The target is the bacterial large ribosomal subunit protein uL24: MRIHRGDMVQVMAGKDKGKKGKVLATHAADNRLVVEGVGIATCHIKKQGTTPGQIIKIEKPIHASNVMILDPESGKPTRIGIKMEGTKKVRVAKKSGKTL

The starting design is a helical minibinder of 87 residues: DREARRIIRELRRIFRGMDNVEDLLRKYVERAIEVAEDEEIRREAKELLEKRRELSPDELIIFLAALLVAGKDREAYEEYIRYIERQ

Structure prediction before any mutation:
Amino acid sequence: MRIHRGDMVQVMAGKDKGKKGKVLATHAADNRLVVEGVGIATCHIKKQGTTPGQIIKIEKPIHASNVMILDPESGKPTRIGIKMEGTKKVRVAKKSGKTL
Amino acid sequence: DREARRIIRELRRIFRGMDNVEDLLRKYVERAIEVAEDEEIRREAKELLEKRRELSPDELIIFLAALLVAGKDREAYEEYIRYIERQ
Repeated sequence: MRIHRGDMVQVMAGKDKGKKGKVLATHAADNRLVVEGVGIATCHIKKQGTTPGQIIKIEKPIHASNVMILDPESGKPTRIGIKMEGTKKVRVAKKSGKTL
Repeated sequence: DREARRIIRELRRIFRGMDNVEDLLRKYVERAIEVAEDEEIRREAKELLEKRRELSPDELIIFLAALLVAGKDREAYEEYIRYIERQ
């Protein structure tokens, strides 16, 4: 998976389409990632009698095919290219050539 | 506690195999601390989180579940916290 933690991405499909956020965690083997503010779900203990429940919100993982990385210069969705810096491969925004 | 075990099992499944999740899980523990109604639990949990920078993803999941059940099962919360402190 070419998307890394810390990348800015935009959701391209589904209920969160159009949302932008930072990648908080990744799972390359399953092509899943967690994006800040995207895939929001509640984690809670159900109320029982008069005992109140506890509720927090978490970001559930989403599939990487539903996002595109944002070009750091323009802020628009871009495809990822690879270029060599010495012997090391680096990711670049495809059209601008800027390093991601 | 049956609900704590459910939450632990679910969170383990959601985050199984994910890289670099410690910071994310610490953020969720902070959210759970902020909504805890008992001031002593908030203070104790905040101190523990700040003191223990090396908690594993699994320990953080247990911590989160403990905080979520604390209002309902204080004994389970205390047992989980003692477990984490022993690590």

The site spans strands and loops of the target, with nonpolar patches around V34 and P61 and around C43, I45, I56 and I58, alongside charged E36, K47 and E59. Nothing here is measured in a lab: structures and outcomes alike are computed. Each candidate mutates the baseline, the best binder so far.

Q: Binder E3 rests on target I45, while binder R31 forms a salt bridge with target E59 and hydrogen-bonds to the target's K57 backbone. Would E3→F/R31→N lose grip?

A: Yes, its predicted grip loosens, so the starting design stays. F3 still meets target I45, but N31 makes no lasting contact, probably because asparagine lacks arginine's reach and charge.

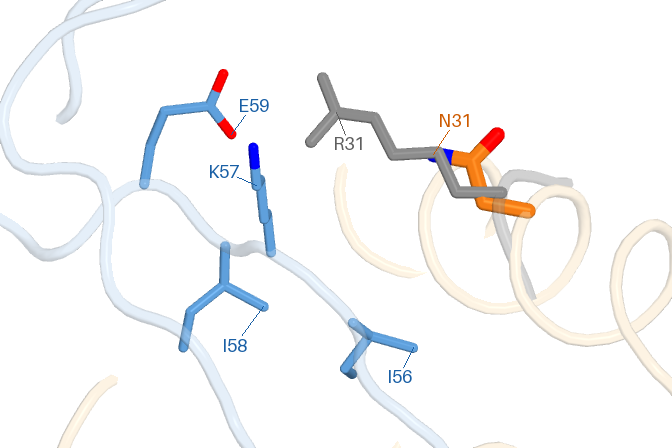
R31→N near target K57 and E59, with the old side chain gray, the new one orange and target residues blue. Throughout, dashed lines are the polar contacts of just the one model drawn; only those that persist from model to model count as bonds in the text.

Q: Binder K27 pairs with target E36, and binder V69 touches target I45. Quick check on K27→R/V69→L: gain, loss, or wash?

A: A predicted gain, and both mutations enter the baseline. R27 keeps the salt bridge and adds target L24, while L69 stays on target I45. Binder I7, F15 and R31 also gain packing, so the larger side chains may seat the interface more snugly.

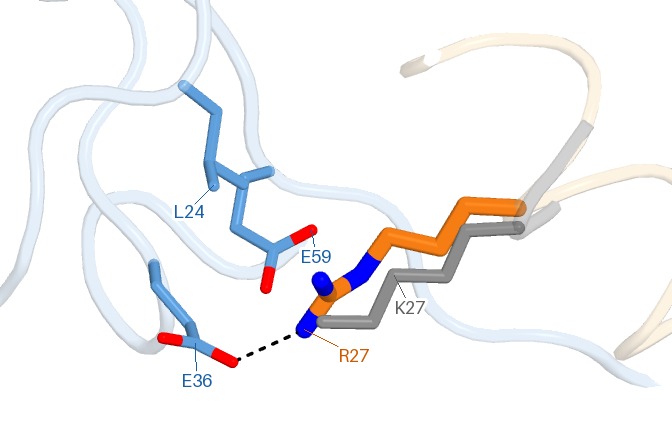
K27→R near target L24, E36 and E59.

Q: Binder I14 lies against target K60 and P61, while binder N20 touches target R5 and hydrogen-bonds to the target's L24 backbone. Should I14→G/N20→D bind worse than the baseline?

A: Yes, it is expected to bind worse. G14 retains only a backbone hydrogen bond to target R32, and D20 only the contact with target R5. Lost contacts and glycine's tendency to weaken helices could both contribute.

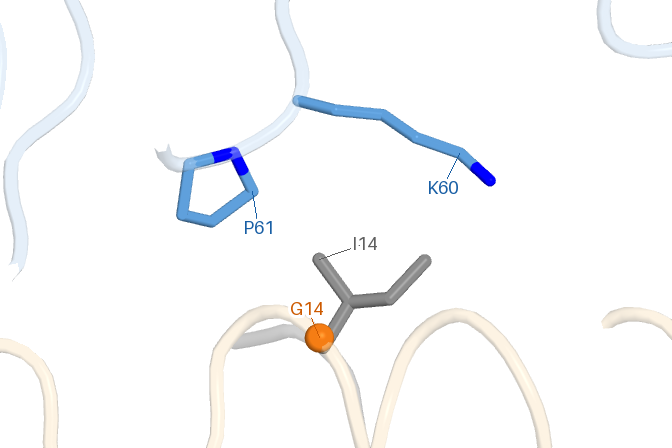
I14→G beside target K60 and P61.

Q: In the binder's first loop, G17 grazes target T26 and H27, while M18 nestles among target A25, T26, H27, L33, V34 and P61. Would G17→Q/M18→L weaken the hold?

A: Yes, the modelled hold weakens. Q17 engages target H27, but L18 keeps only target V34 and P61. Branched leucine seems to fit this spot less well than long, flexible methionine.

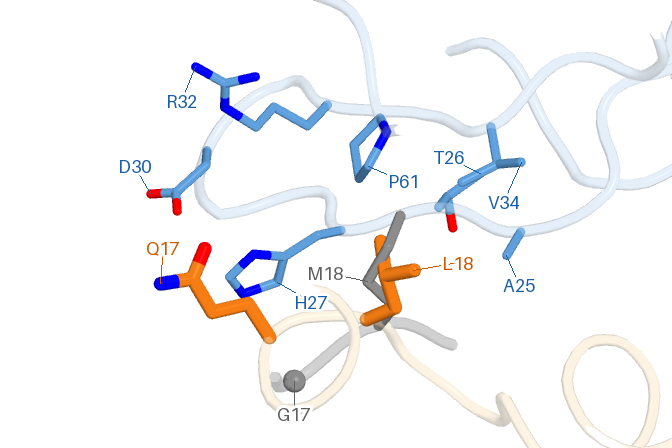
G17→Q/M18→L near target H27, V34 and P61.

Q: Binder R31 contacts target I56, K57 and E59, and binder L68 covers target C43, I45 and I56. Is R31→N/L68→M a gain, loss, or wash?

A: A computed loss. M68 spreads onto target H44 and Q54, but N31 again disengages. Binder R27 picks up target E59, apparently without making up for the missing arginine.

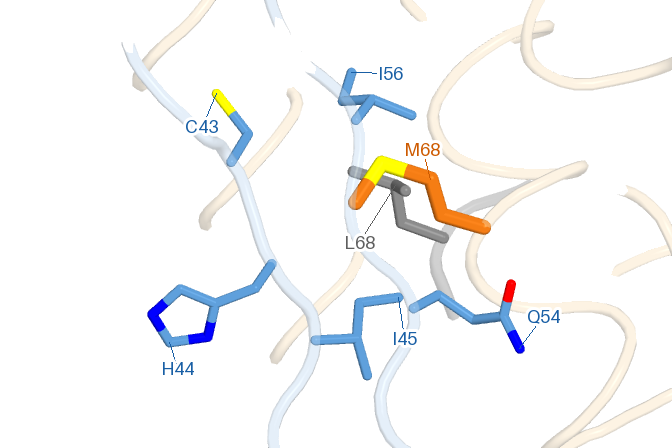
L68→M near target C43, I45 and I56.

Q: Binder I14 leans on target K60 and P61, and binder K72 skims target I45, K46 and K47. Should I14→E/K72→E bind less well?

A: No, predicted binding is about the same, and the baseline stays. E14 preserves the packing, and E72 settles against target K47. Glutamate's carbon stem may stand in for isoleucine, though neither new charge forms a salt bridge.

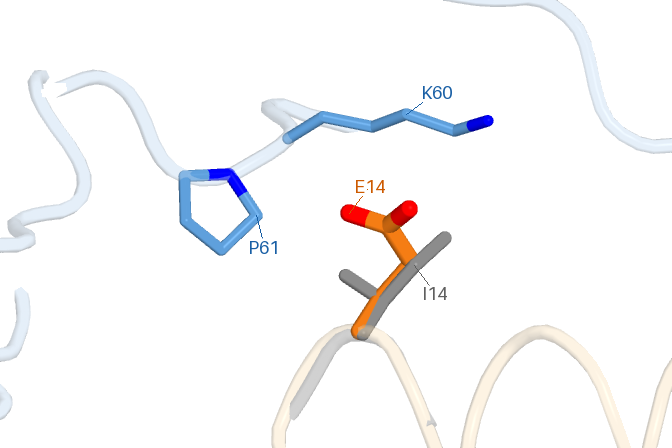
I14→E beside target K60 and P61.

Q: Binder I7 sits on target C43 and I45, and binder R31 holds target I56, K57 and E59. If I7→Y/R31→V were made, would it lose grip?

A: Yes, its predicted grip loosens greatly. Y7 only brushes target C43, and V31 hardly reaches target I56. Tyrosine may be too bulky here, and valine cannot supply arginine's polar bonds.

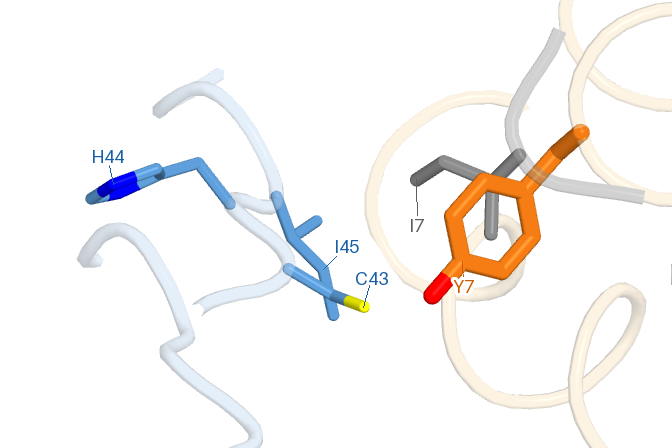
I7→Y near target C43, H44 and I45.

Q: Binder R27 contacts target L24 and E36, while binder A32 just reaches target I56. Quick check on R27→E/A32→L: gain, loss, or wash?

A: A large predicted loss. L32 packs against target I56, but E27 has no stable partner. Reversing the charge likely turns attraction to target E36 into repulsion.

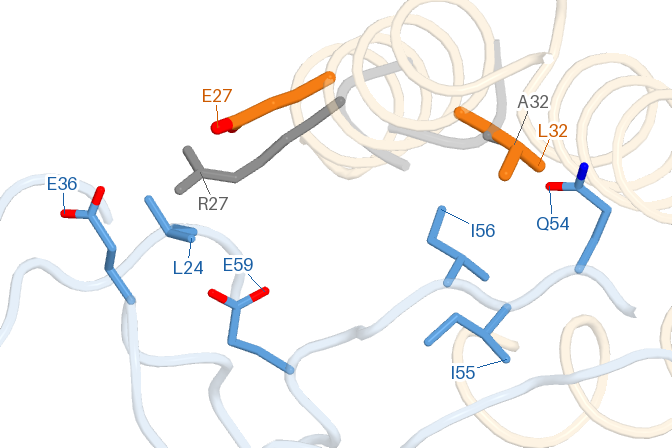
R27→E/A32→L near target L24, E36 and I56.

Q: Binder I7 touches target C43 and I45, and binder A36 grazes target Q54. Should I7→V/A36→E bind worse than the baseline?

A: No, it is expected to bind about equally, and is not adopted. V7 keeps target I45, while E36 finds no lasting contact. A smaller aliphatic side chain appears tolerable at position 7.

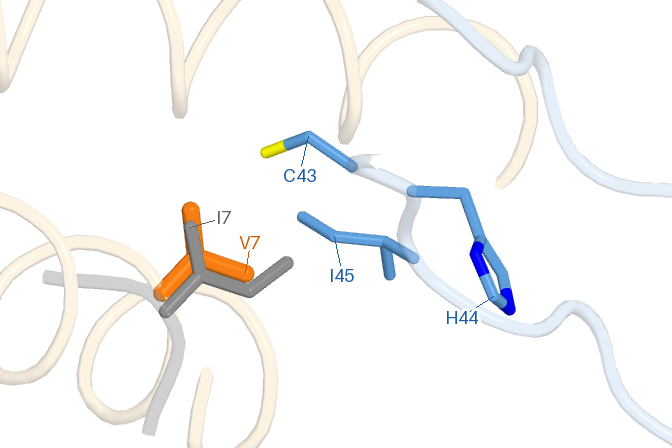
I7→V near target C43, H44 and I45.

Q: Binder L69 rests on target I45, and binder K72 lightly touches that same loop. Would L69→V/K72→E loosen the grip?

A: Yes, the computed grip loosens. Both new residues touch target I45, and E72 meets target T51, but binder I7 and F15 lose the packing they gained earlier. Since K72→E was tolerated in another pairing, suspicion falls on the shorter valine, though neither mutation is tested alone.

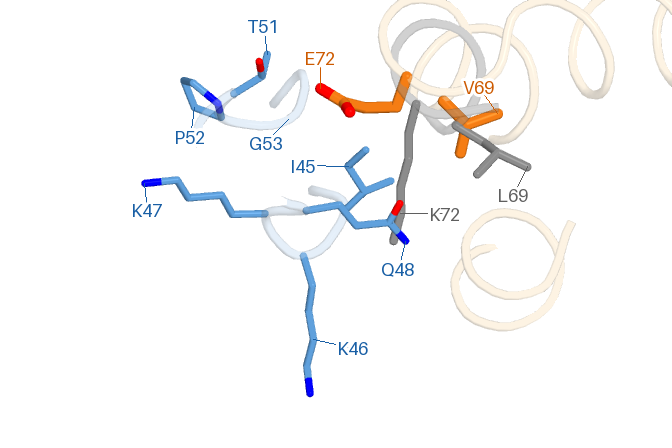
L69→V/K72→E near target I45, K47 and T51.

Q: Binder E3 touches target I45 and hydrogen-bonds to the K46 backbone; binder Y28 lies on target I58 and hydrogen-bonds to E59. Is E3→W/Y28→W a gain, loss, or wash?

A: A large modelled loss. W3 merely rests on target K46. W28 keeps its partners but loses the bond to target E59's backbone, and binder M18 slips off target L33 and V34. The big rings may disturb the surrounding fit.

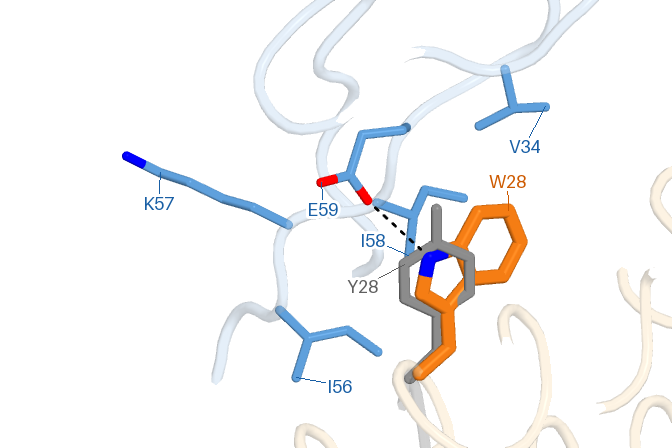
Y28→W near target V34, I58 and E59.

Q: Binder E10 skims target K60, and binder L68 covers target C43, I45 and I56. Should E10→D/L68→F bind less well?

A: Yes, predicted binding is worse. D10 loses touch, while F68 keeps its partners and adds target Q54. Binder I7, V35 and E37 all shed contacts, suggesting that the ring crowds its neighbours.

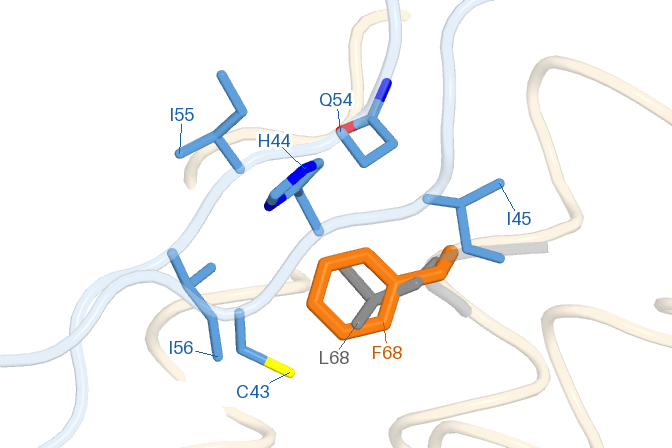
L68→F near target C43, I45, Q54 and I56.

Q: Binder E3 contacts target I45 and K46, and binder D19 shares a backbone hydrogen bond with target T26. Would E3→Y/D19→Q lose grip?

A: Yes, a looser grip is expected. Q19 preserves the backbone bond. Y3 touches target I45 and K46 without the hydrogen bond, and binder L69 leaves target I45, perhaps displaced by the ring.

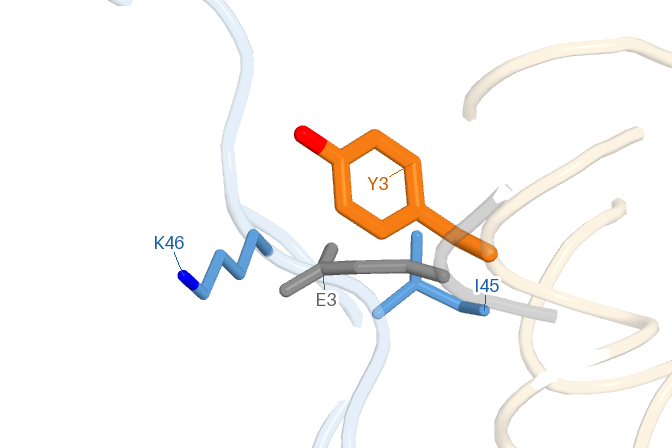
E3→Y beside target I45 and K46.

Q: Binder N20 meets target R5 and L24, and binder R31 spans target I56, K57 and E59. Quick check on N20→Q/R31→I: gain, loss, or wash?

A: A heavy predicted loss. Q20 hydrogen-bonds to target R5 instead of L24, and I31 keeps only target I56. Binder R13 also comes close to the like-charged target K60. Nonpolar packing seems a poor substitute for arginine's polar bonds.

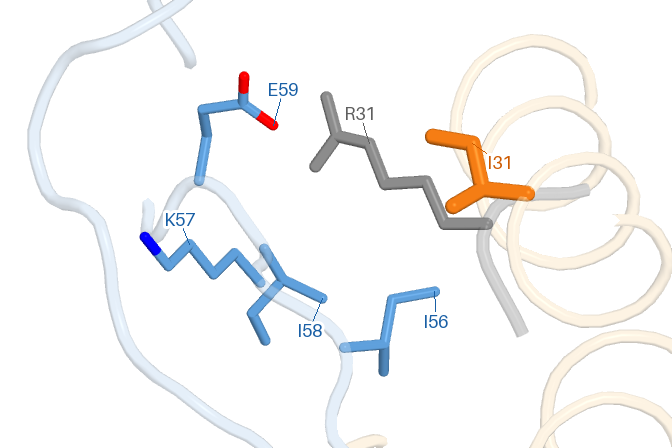
R31→I near target I56, K57 and E59.

Q: Binder I14 packs against target K60 and P61, and binder D19 bonds to target T26 backbone to backbone. Should I14→Y/D19→L bind worse than the baseline?

A: Yes, it is predicted to bind far worse. This candidate cannot be placed reliably on the target, so there are no contacts to explain why.

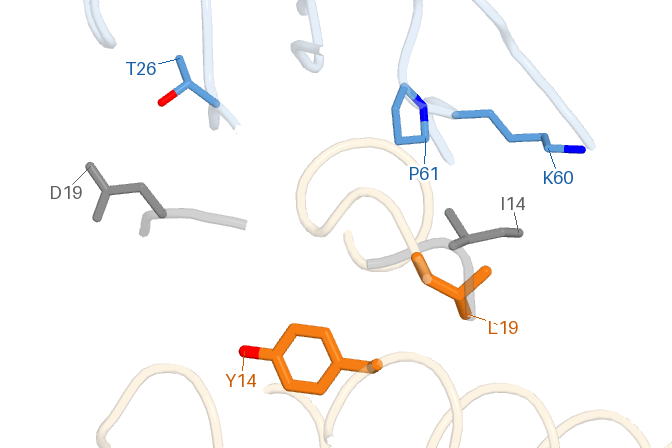
I14→Y/D19→L laid onto the baseline's pose, near target T26, K60 and P61.

Q: Binder E37 forms a salt bridge with target K47, and binder L68 sits among target C43, I45 and I56. Would E37→G/L68→Y weaken the hold?

A: Yes, the computed hold weakens sharply. G37 loses the bridge, and Y68 touches only target I45 and I55. The missing charge and a bulky, polar-tipped ring on a nonpolar patch may both hurt.

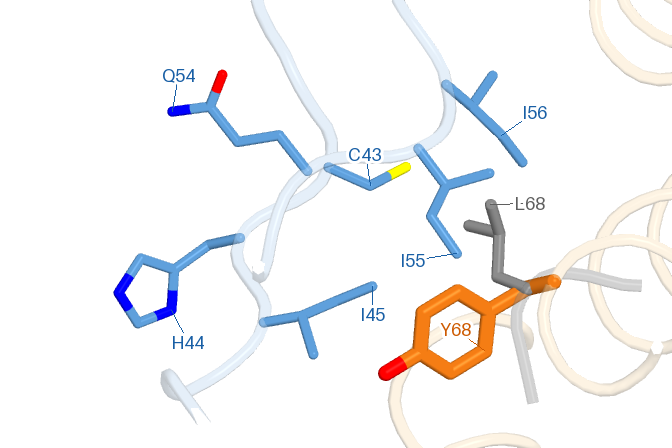
L68→Y near target C43, I45, I55 and I56.

Q: Binder L11 hardly reaches target I58, while binder Y28 rests on it and hydrogen-bonds to target E59. Is L11→F/Y28→F a gain, loss, or wash?

A: A predicted gain, and both mutations join the baseline. F11 packs against target C43 and I58, and F28 against target I58 and E59, without the hydrogen bonds. Fuller nonpolar coverage plausibly outweighs the lost hydroxyl, though the two effects cannot be separated.

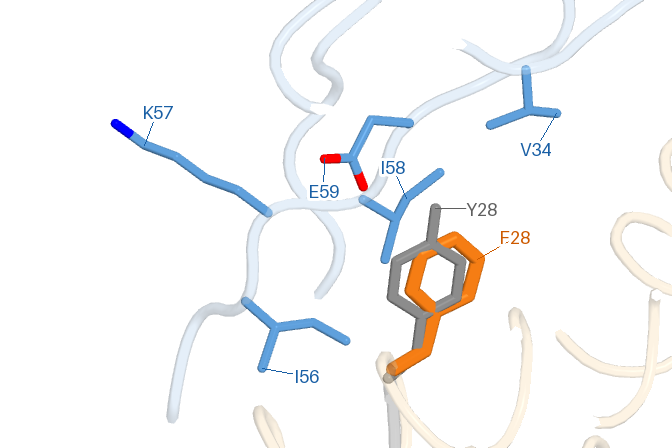
Y28→F near target I58 and E59.

Q: Binder M18 fills the patch around target H27, V34 and P61, and binder F28 covers target I58 and E59. Should M18→I/F28→L bind worse than the baseline?

A: Yes, far worse binding is expected. I18 loses target T26, L33 and V34, and L28 keeps only target I58. Both replacements probably leave gaps.

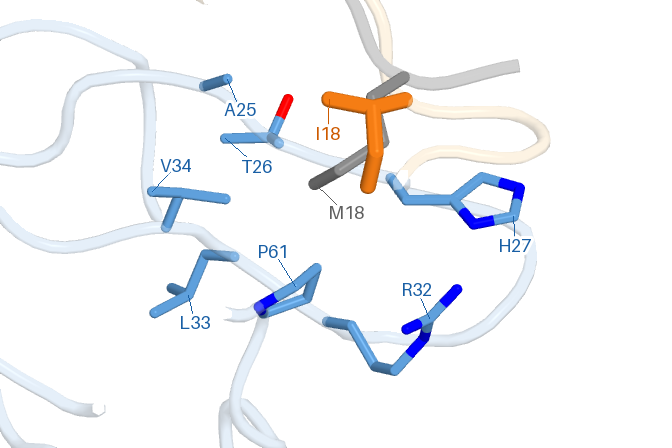
M18→I near target H27, L33, V34 and P61.

The best design carries L11→F/K27→R/Y28→F/V69→L and is predicted to bind far better than the start, with a confidently modelled interface: DREARRIIREFRRIFRGMDNVEDLLRRFVERAIEVAEDEEIRREAKELLEKRRELSPDELIIFLAALLLAGKDREAYEEYIRYIERQ

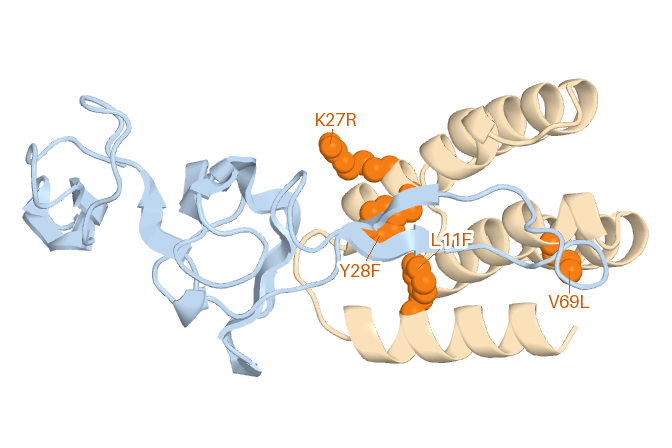
The final complex, with the target pale blue, the binder pale orange and side chains that differ from the start as orange spheres.

What does this target want? Mutations come in pairs here, so individual preferences are inferences. The predictions favor closely fitted nonpolar side chains: binder F11 and F28 around target I58, flexible M18 against target V34 and P61, and leucines at binder 68 and 69 on target I45. Binder position 7 suits isoleucine or valine, and position 14 a medium side chain lying against target K60 and P61.

Around that core, they favor complementary charges: binder R27 with target E36, binder R31 with target E59 and the K57 backbone, and binder E37 with target K47, although that last bridge sometimes vanishes without penalty. Binder E3 and D19 add hydrogen bonds to the target's backbone.

The predictions argue against replacing binder R31 with shorter, neutral residues, making position 27 acidic, branching position 18, or putting glycine at 14 or 37. Bulk appears useful only where there is room: phenylalanine at binder 11 belongs to the best design, while every candidate with an aromatic ring at 3, 7, 14 or 68, or tryptophan at 28, fares worse.